Scientist: A tryptophan on a helix, beside a pairable beta strand, marks this site on the allosteric dimerisation domain of LeuA, an Actinomycetota 2-isopropylmalate synthase.

The target sequence is: METLKELEYAGYHFEVADASLELLMRAAAGWTQDYFTLESFSVNVGHRSGSGSRAWNEVAVEVETEATVKVQVGDERLEATGRGNGPVNALDAALRSVLEGWFPQLDRLHLTDFKVRVLETRQGTAAVTRVLIDTTNGERTWTTIGVSENIIEASWQALVDSLVYGILHTPA

The starting minibinder is: MKRPMTIEEANKILLPFLLGEDPDADSETIHYDVKEKHITVVRSFDNDKKEKLVLKFDKNGAVYEIIRSFQ

Colleague: Every structure and binding effect here is computed, not measured. The binder's first strand pairs with the target's, from Glu39 to His47, while its helix lies against a hydrophobic patch.

Scientist: Would swapping the binder's isoleucine 30 to proline and isoleucine 39 to valine mature affinity?

Colleague: No, predicted affinity erodes sharply. Both isoleucines touch target Ile152, and Ile30 pairs with target Val43's backbone. The variant has no reliable placement. Proline lacks the amide hydrogen for strand pairing, a plausible cause, though neither swap is isolated.

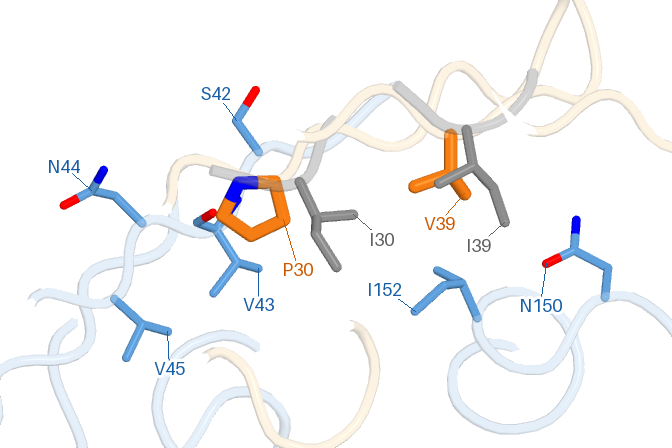
Isoleucine 30 to proline and isoleucine 39 to valine, overlaid on the earlier pose near target Val43 and Ile152, with old side chains gray, new ones orange and target residues blue. In every panel, a dashed line is a polar contact in that particular model; a bond that most other predictions lack is treated as absent in the text.

Scientist: Say we engineer in phenylalanine 57 to tyrosine. Gain, loss, or no real change?

Colleague: A predicted gain, making this the running best. The ring, on the binder's third strand, keeps target Asn150 but leaves Glu149, while binder Tyr32 and Val34 reach target Trp156. A more polar ring may suit that loop.

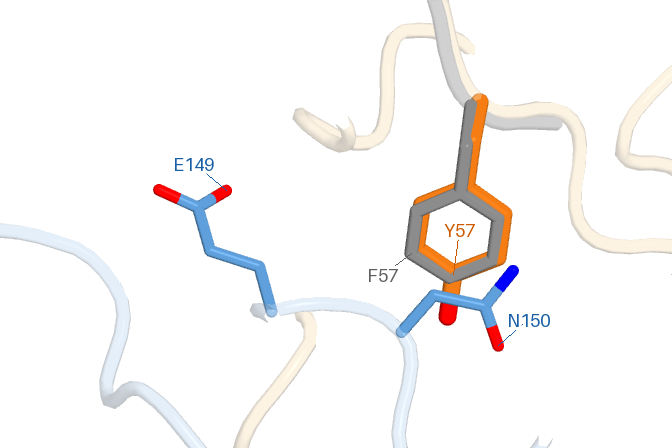
Phenylalanine 57 to tyrosine, beside target Glu149 and Asn150.

Scientist: In a word or two, what follows from leucine 18 to histidine?

Colleague: Steep decline, as modelled. This helix leucine nestles among target Phe114, Val116, Ile151 and Ser155; with histidine, no dependable pose emerges. A polar ring probably suits that greasy pocket poorly.

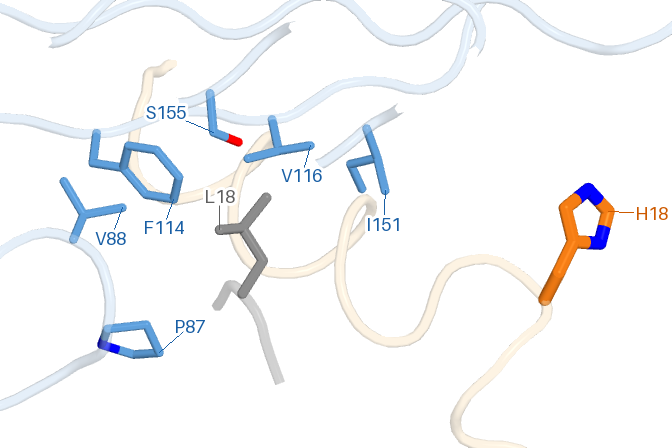
Leucine 18 to histidine, overlaid on the earlier pose near target Phe114, Val116, Ile151 and Ser155.

Scientist: How would you characterise isoleucine 39 to tyrosine?

Colleague: Severely impaired predicted binding. This second-strand residue keeps target Ile152, adds Asn150 and hydrogen-bonds to Glu153's backbone. But binder Tyr32 loses Asn150 and Ile152, suggesting the bulky newcomer crowds it.

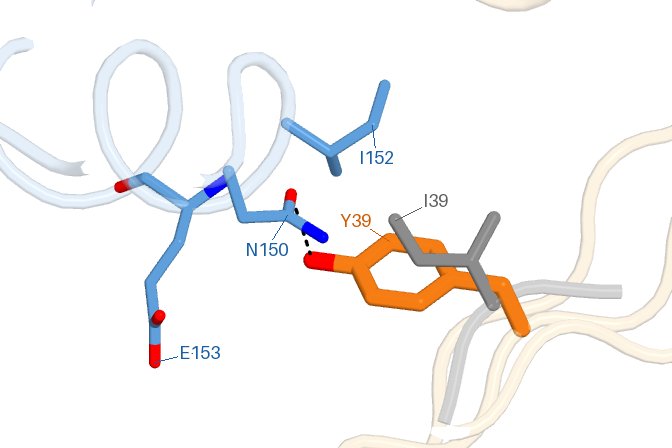
Isoleucine 39 to tyrosine, beside target Asn150, Ile152 and Glu153.

Scientist: Does phenylalanine 17 to tyrosine mature affinity?

Colleague: No, computed affinity erodes. From the binder's helix, phenylalanine covers target Val43, Val45 and Pro87, whereas tyrosine only grazes Pro87. That nonpolar surface probably offers the hydroxyl no partner.

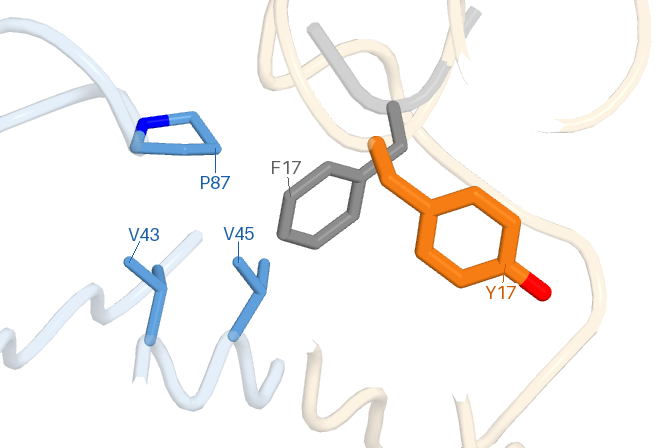
Phenylalanine 17 to tyrosine, beside target Val43, Val45 and Pro87.

Scientist: Suppose we combine leucine 18 to histidine with valine 63 to isoleucine. Gain or loss?

Colleague: A large predicted loss. The binder shifts, His18 leaves the pocket, and its loop residue 63 loses a faint touch on target Glu149. Histidine alone already fares badly, so isoleucine's effect is unclear.

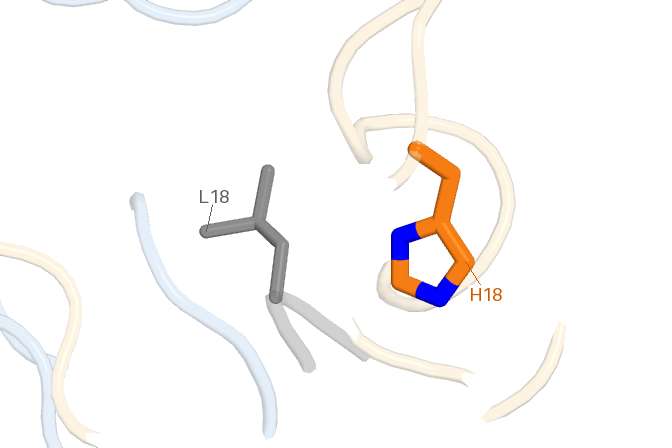
Leucine 18 to histidine, with the old binder overlaid on the new pose and no target residue close enough to draw.

Scientist: A verdict on proline 4 to glutamate with valine 42 to isoleucine?

Colleague: Improvement, by prediction, and both swaps enter the running best. Neither position, in an early loop and the second strand, holds a lasting target contact before or after. Binder Tyr32 gains a hydrogen bond to target Glu153, but the contacts don't show why, or which swap helps.

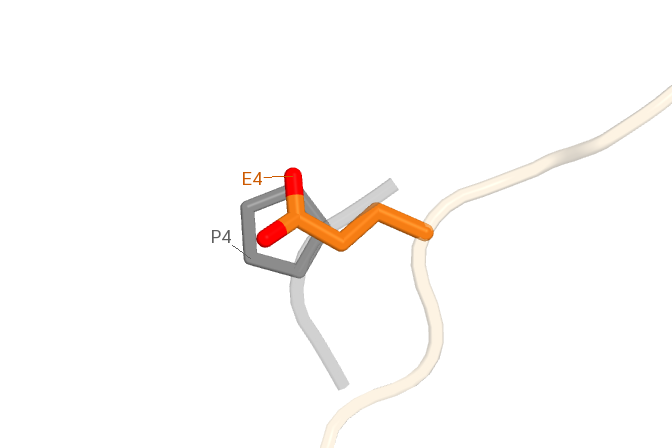
Proline 4 to glutamate, with the old binder overlaid on the new pose and no target residue within drawing range.

Scientist: Characterise the outcome of valine 34 to alanine.

Colleague: Greatly impaired binding in the model. This loop position keeps target Leu38 and Glu39, backbone pairing included, but loses Trp156, as does binder Tyr32. Alanine seems too small to fill that corner.

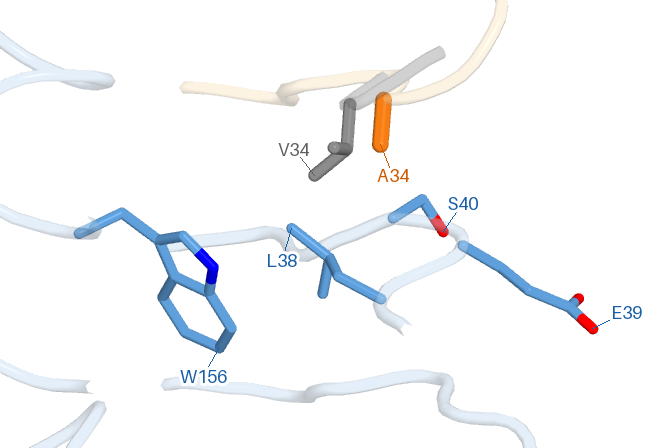
Valine 34 to alanine, beside target Leu38, Glu39 and Trp156.

Scientist: Would aspartate 26 to tryptophan with lysine 37 to methionine count as affinity-maturing?

Colleague: No, expected affinity falls steeply. Tryptophan keeps the strand pairing with target His47 and adds packing against His47 and Arg54. Methionine forfeits lysine's salt bridge to target Glu153. That may outweigh the new packing, but either swap could be responsible.

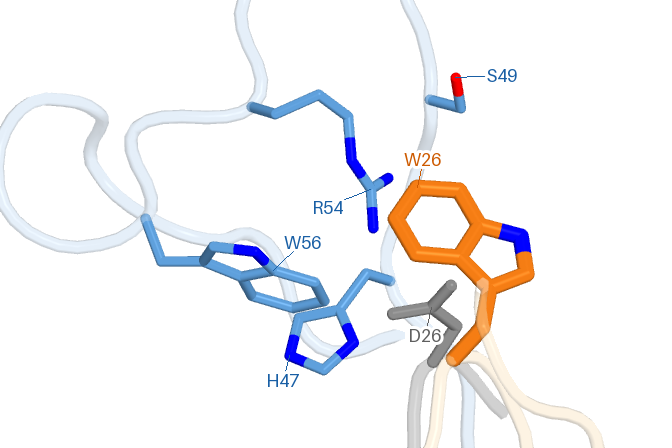
Aspartate 26 to tryptophan, beside target His47, Arg54 and Trp56.

Scientist: Say we introduce leucine 15 to threonine and threonine 29 to asparagine. Which way does binding go?

Colleague: Toward a predicted loss. Helix position 15 trades light contacts for a firmer one with target Ile151, but binder Leu18 slips from Phe114, Val116 and Ser155. Strand position 29 loses its hydrogen bond to target Asn44. Their shares can't be separated.

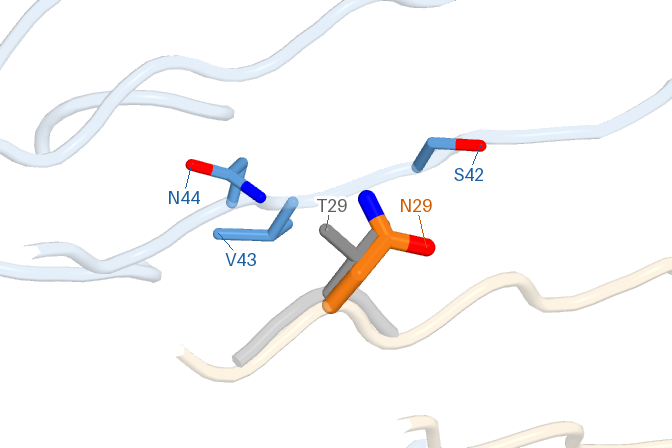
Threonine 29 to asparagine, beside target Ser42, Val43 and Asn44.

Scientist: Sum up tyrosine 32 to leucine.

Colleague: Decline, computationally. Leucine preserves the strand pairing and contact with target Phe41, Ile152 and Trp156, but cannot hydrogen-bond to Asn150 and Glu153. Binder Lys37's salt bridge also goes. Hydrophobic packing alone appears insufficient here.

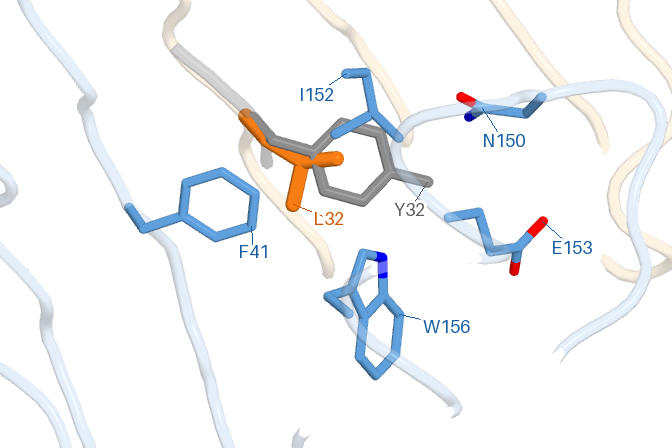
Tyrosine 32 to leucine, among target Phe41, Asn150, Ile152, Glu153 and Trp156.

Scientist: What is the binding outcome of serine 27 to isoleucine?

Colleague: Heavily impaired, in the prediction. Either residue only brushes the target strand around Val45. Binder Pro23 loses that valine, and binder Glu28 its hydrogen bond to target Asn44. Extra bulk may disturb this end of the pairing, though the contacts hardly explain so large a drop.

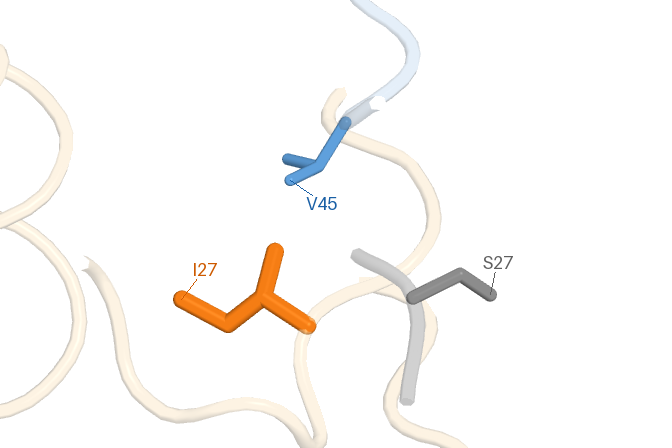
Serine 27 to isoleucine near target Val45, with the old binder overlaid on the new pose.

Scientist: Is valine 34 to asparagine affinity-maturing?

Colleague: No, modelled affinity erodes, though less than with alanine. Asparagine keeps target Glu39 and Trp156, but exchanges packing against Leu38 for a hydrogen bond to its backbone. This corner seems to want both size and nonpolar surface.

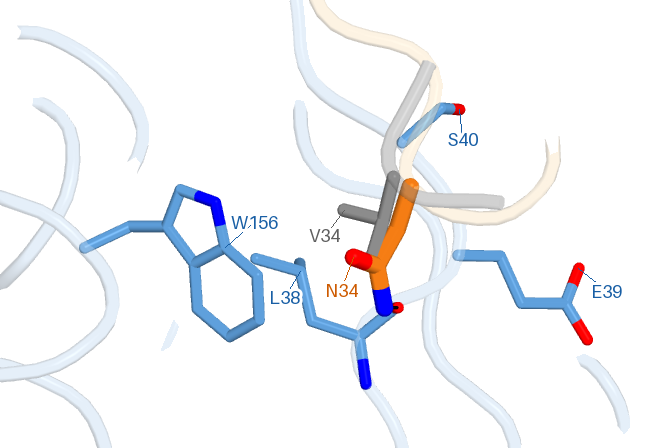
Valine 34 to asparagine, beside target Leu38, Glu39 and Trp156.

Scientist: Say we put in tyrosine 57 to threonine. Gain, loss, or neither?

Colleague: A large computed loss. Threonine scarcely reaches target Asn150, and the binder shifts. Despite new backbone hydrogen bonds around that loop, its helix loses target Pro87, Phe114 and Val116. The ring may brace the whole arrangement.

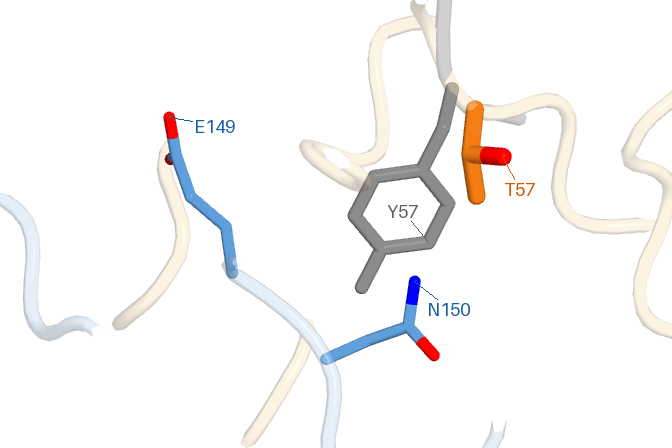
Tyrosine 57 to threonine, beside target Glu149 and Asn150.

Scientist: And isoleucine 30 to leucine?

Colleague: Improvement is the prediction, and it becomes the running best. Both residues pair with target Val43 and touch Ile152. Binder Asp22 gains contact with target Val63, while binder Glu28 loses its hydrogen bond to target Asn44. Leucine's branching may fit better, but the contacts don't settle it.

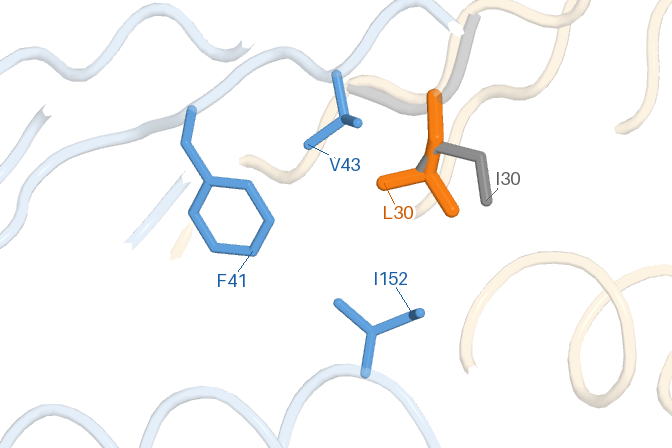
Isoleucine 30 to leucine, beside target Phe41, Val43 and Ile152.

Scientist: Characterise leucine 15 to alanine together with tyrosine 32 to leucine.

Colleague: Strongly impaired predicted binding. Position 15 gives up target Val116, as does binder Leu18, and position 32 again lacks hydrogen bonds to target Asn150 and Glu153. Leu32 alone costs less on the earlier design, so alanine probably adds harm.

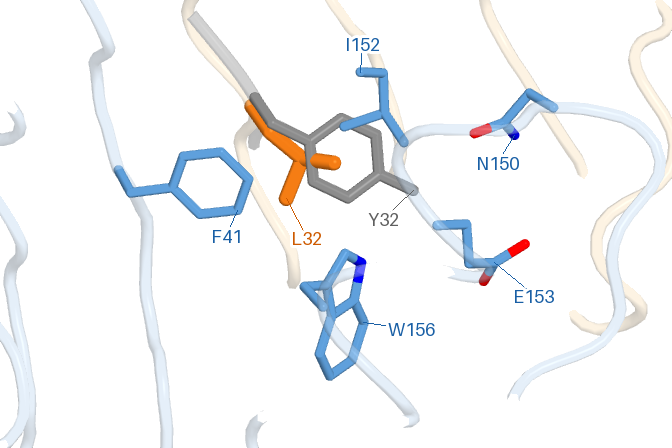
Tyrosine 32 to leucine, surrounded by target Phe41, Asn150, Ile152, Glu153 and Trp156.

Scientist: Would tyrosine 57 to asparagine mature affinity?

Colleague: No, predicted affinity drops sharply. Asparagine loses target Asn150, and binder Leu18 and Leu19 lose target Val116. As with threonine, polarity apparently cannot replace the ring.

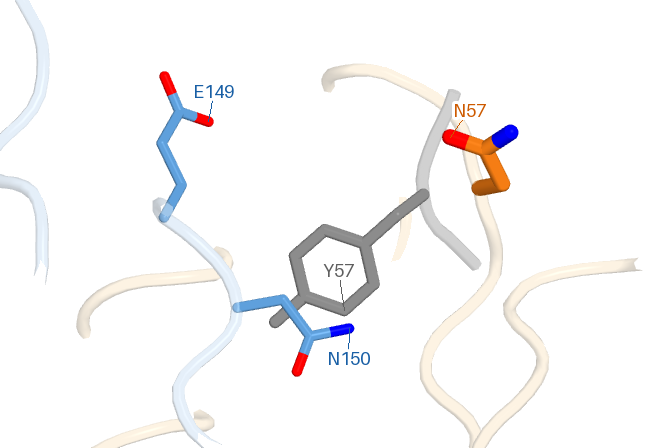
Tyrosine 57 to asparagine, near target Glu149 and Asn150.

Scientist: Which design stands best overall?

Colleague: The one carrying proline 4 to glutamate, isoleucine 30 to leucine, valine 42 to isoleucine and phenylalanine 57 to tyrosine. It is predicted to bind far better than the start, with a confidently modelled interface.

Its sequence is: MKREMTIEEANKILLPFLLGEDPDADSETLHYDVKEKHITVIRSFDNDKKEKLVLKYDKNGAVYEIIRSFQ

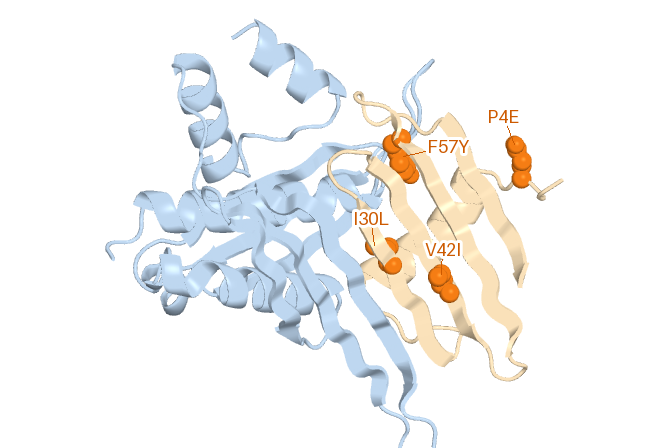
The final complex, with the target pale blue, the binder pale orange and side chains differing from the start as orange spheres.

Scientist: So what does this target want from a binder?

Colleague: The predictions favor a binder strand paired along target Glu39 to His47, with leucine at binder position 30 and nonpolar valine at 34. On the helix, they favor Phe17 over target Val43, Val45 and Pro87, and leucines at 15 and 18 against the patch around target Val116.

Around target Asn150 to Trp156, they favor binder Tyr32 for both packing and hydrogen bonding, a ring at 57, preferably tyrosine, and probably Lys37 opposite target Glu153. They argue against polar groups at binder positions 17, 18 and 34, small residues at 34 and 57, extra bulk at 27 and 39, and probably proline within the paired strand.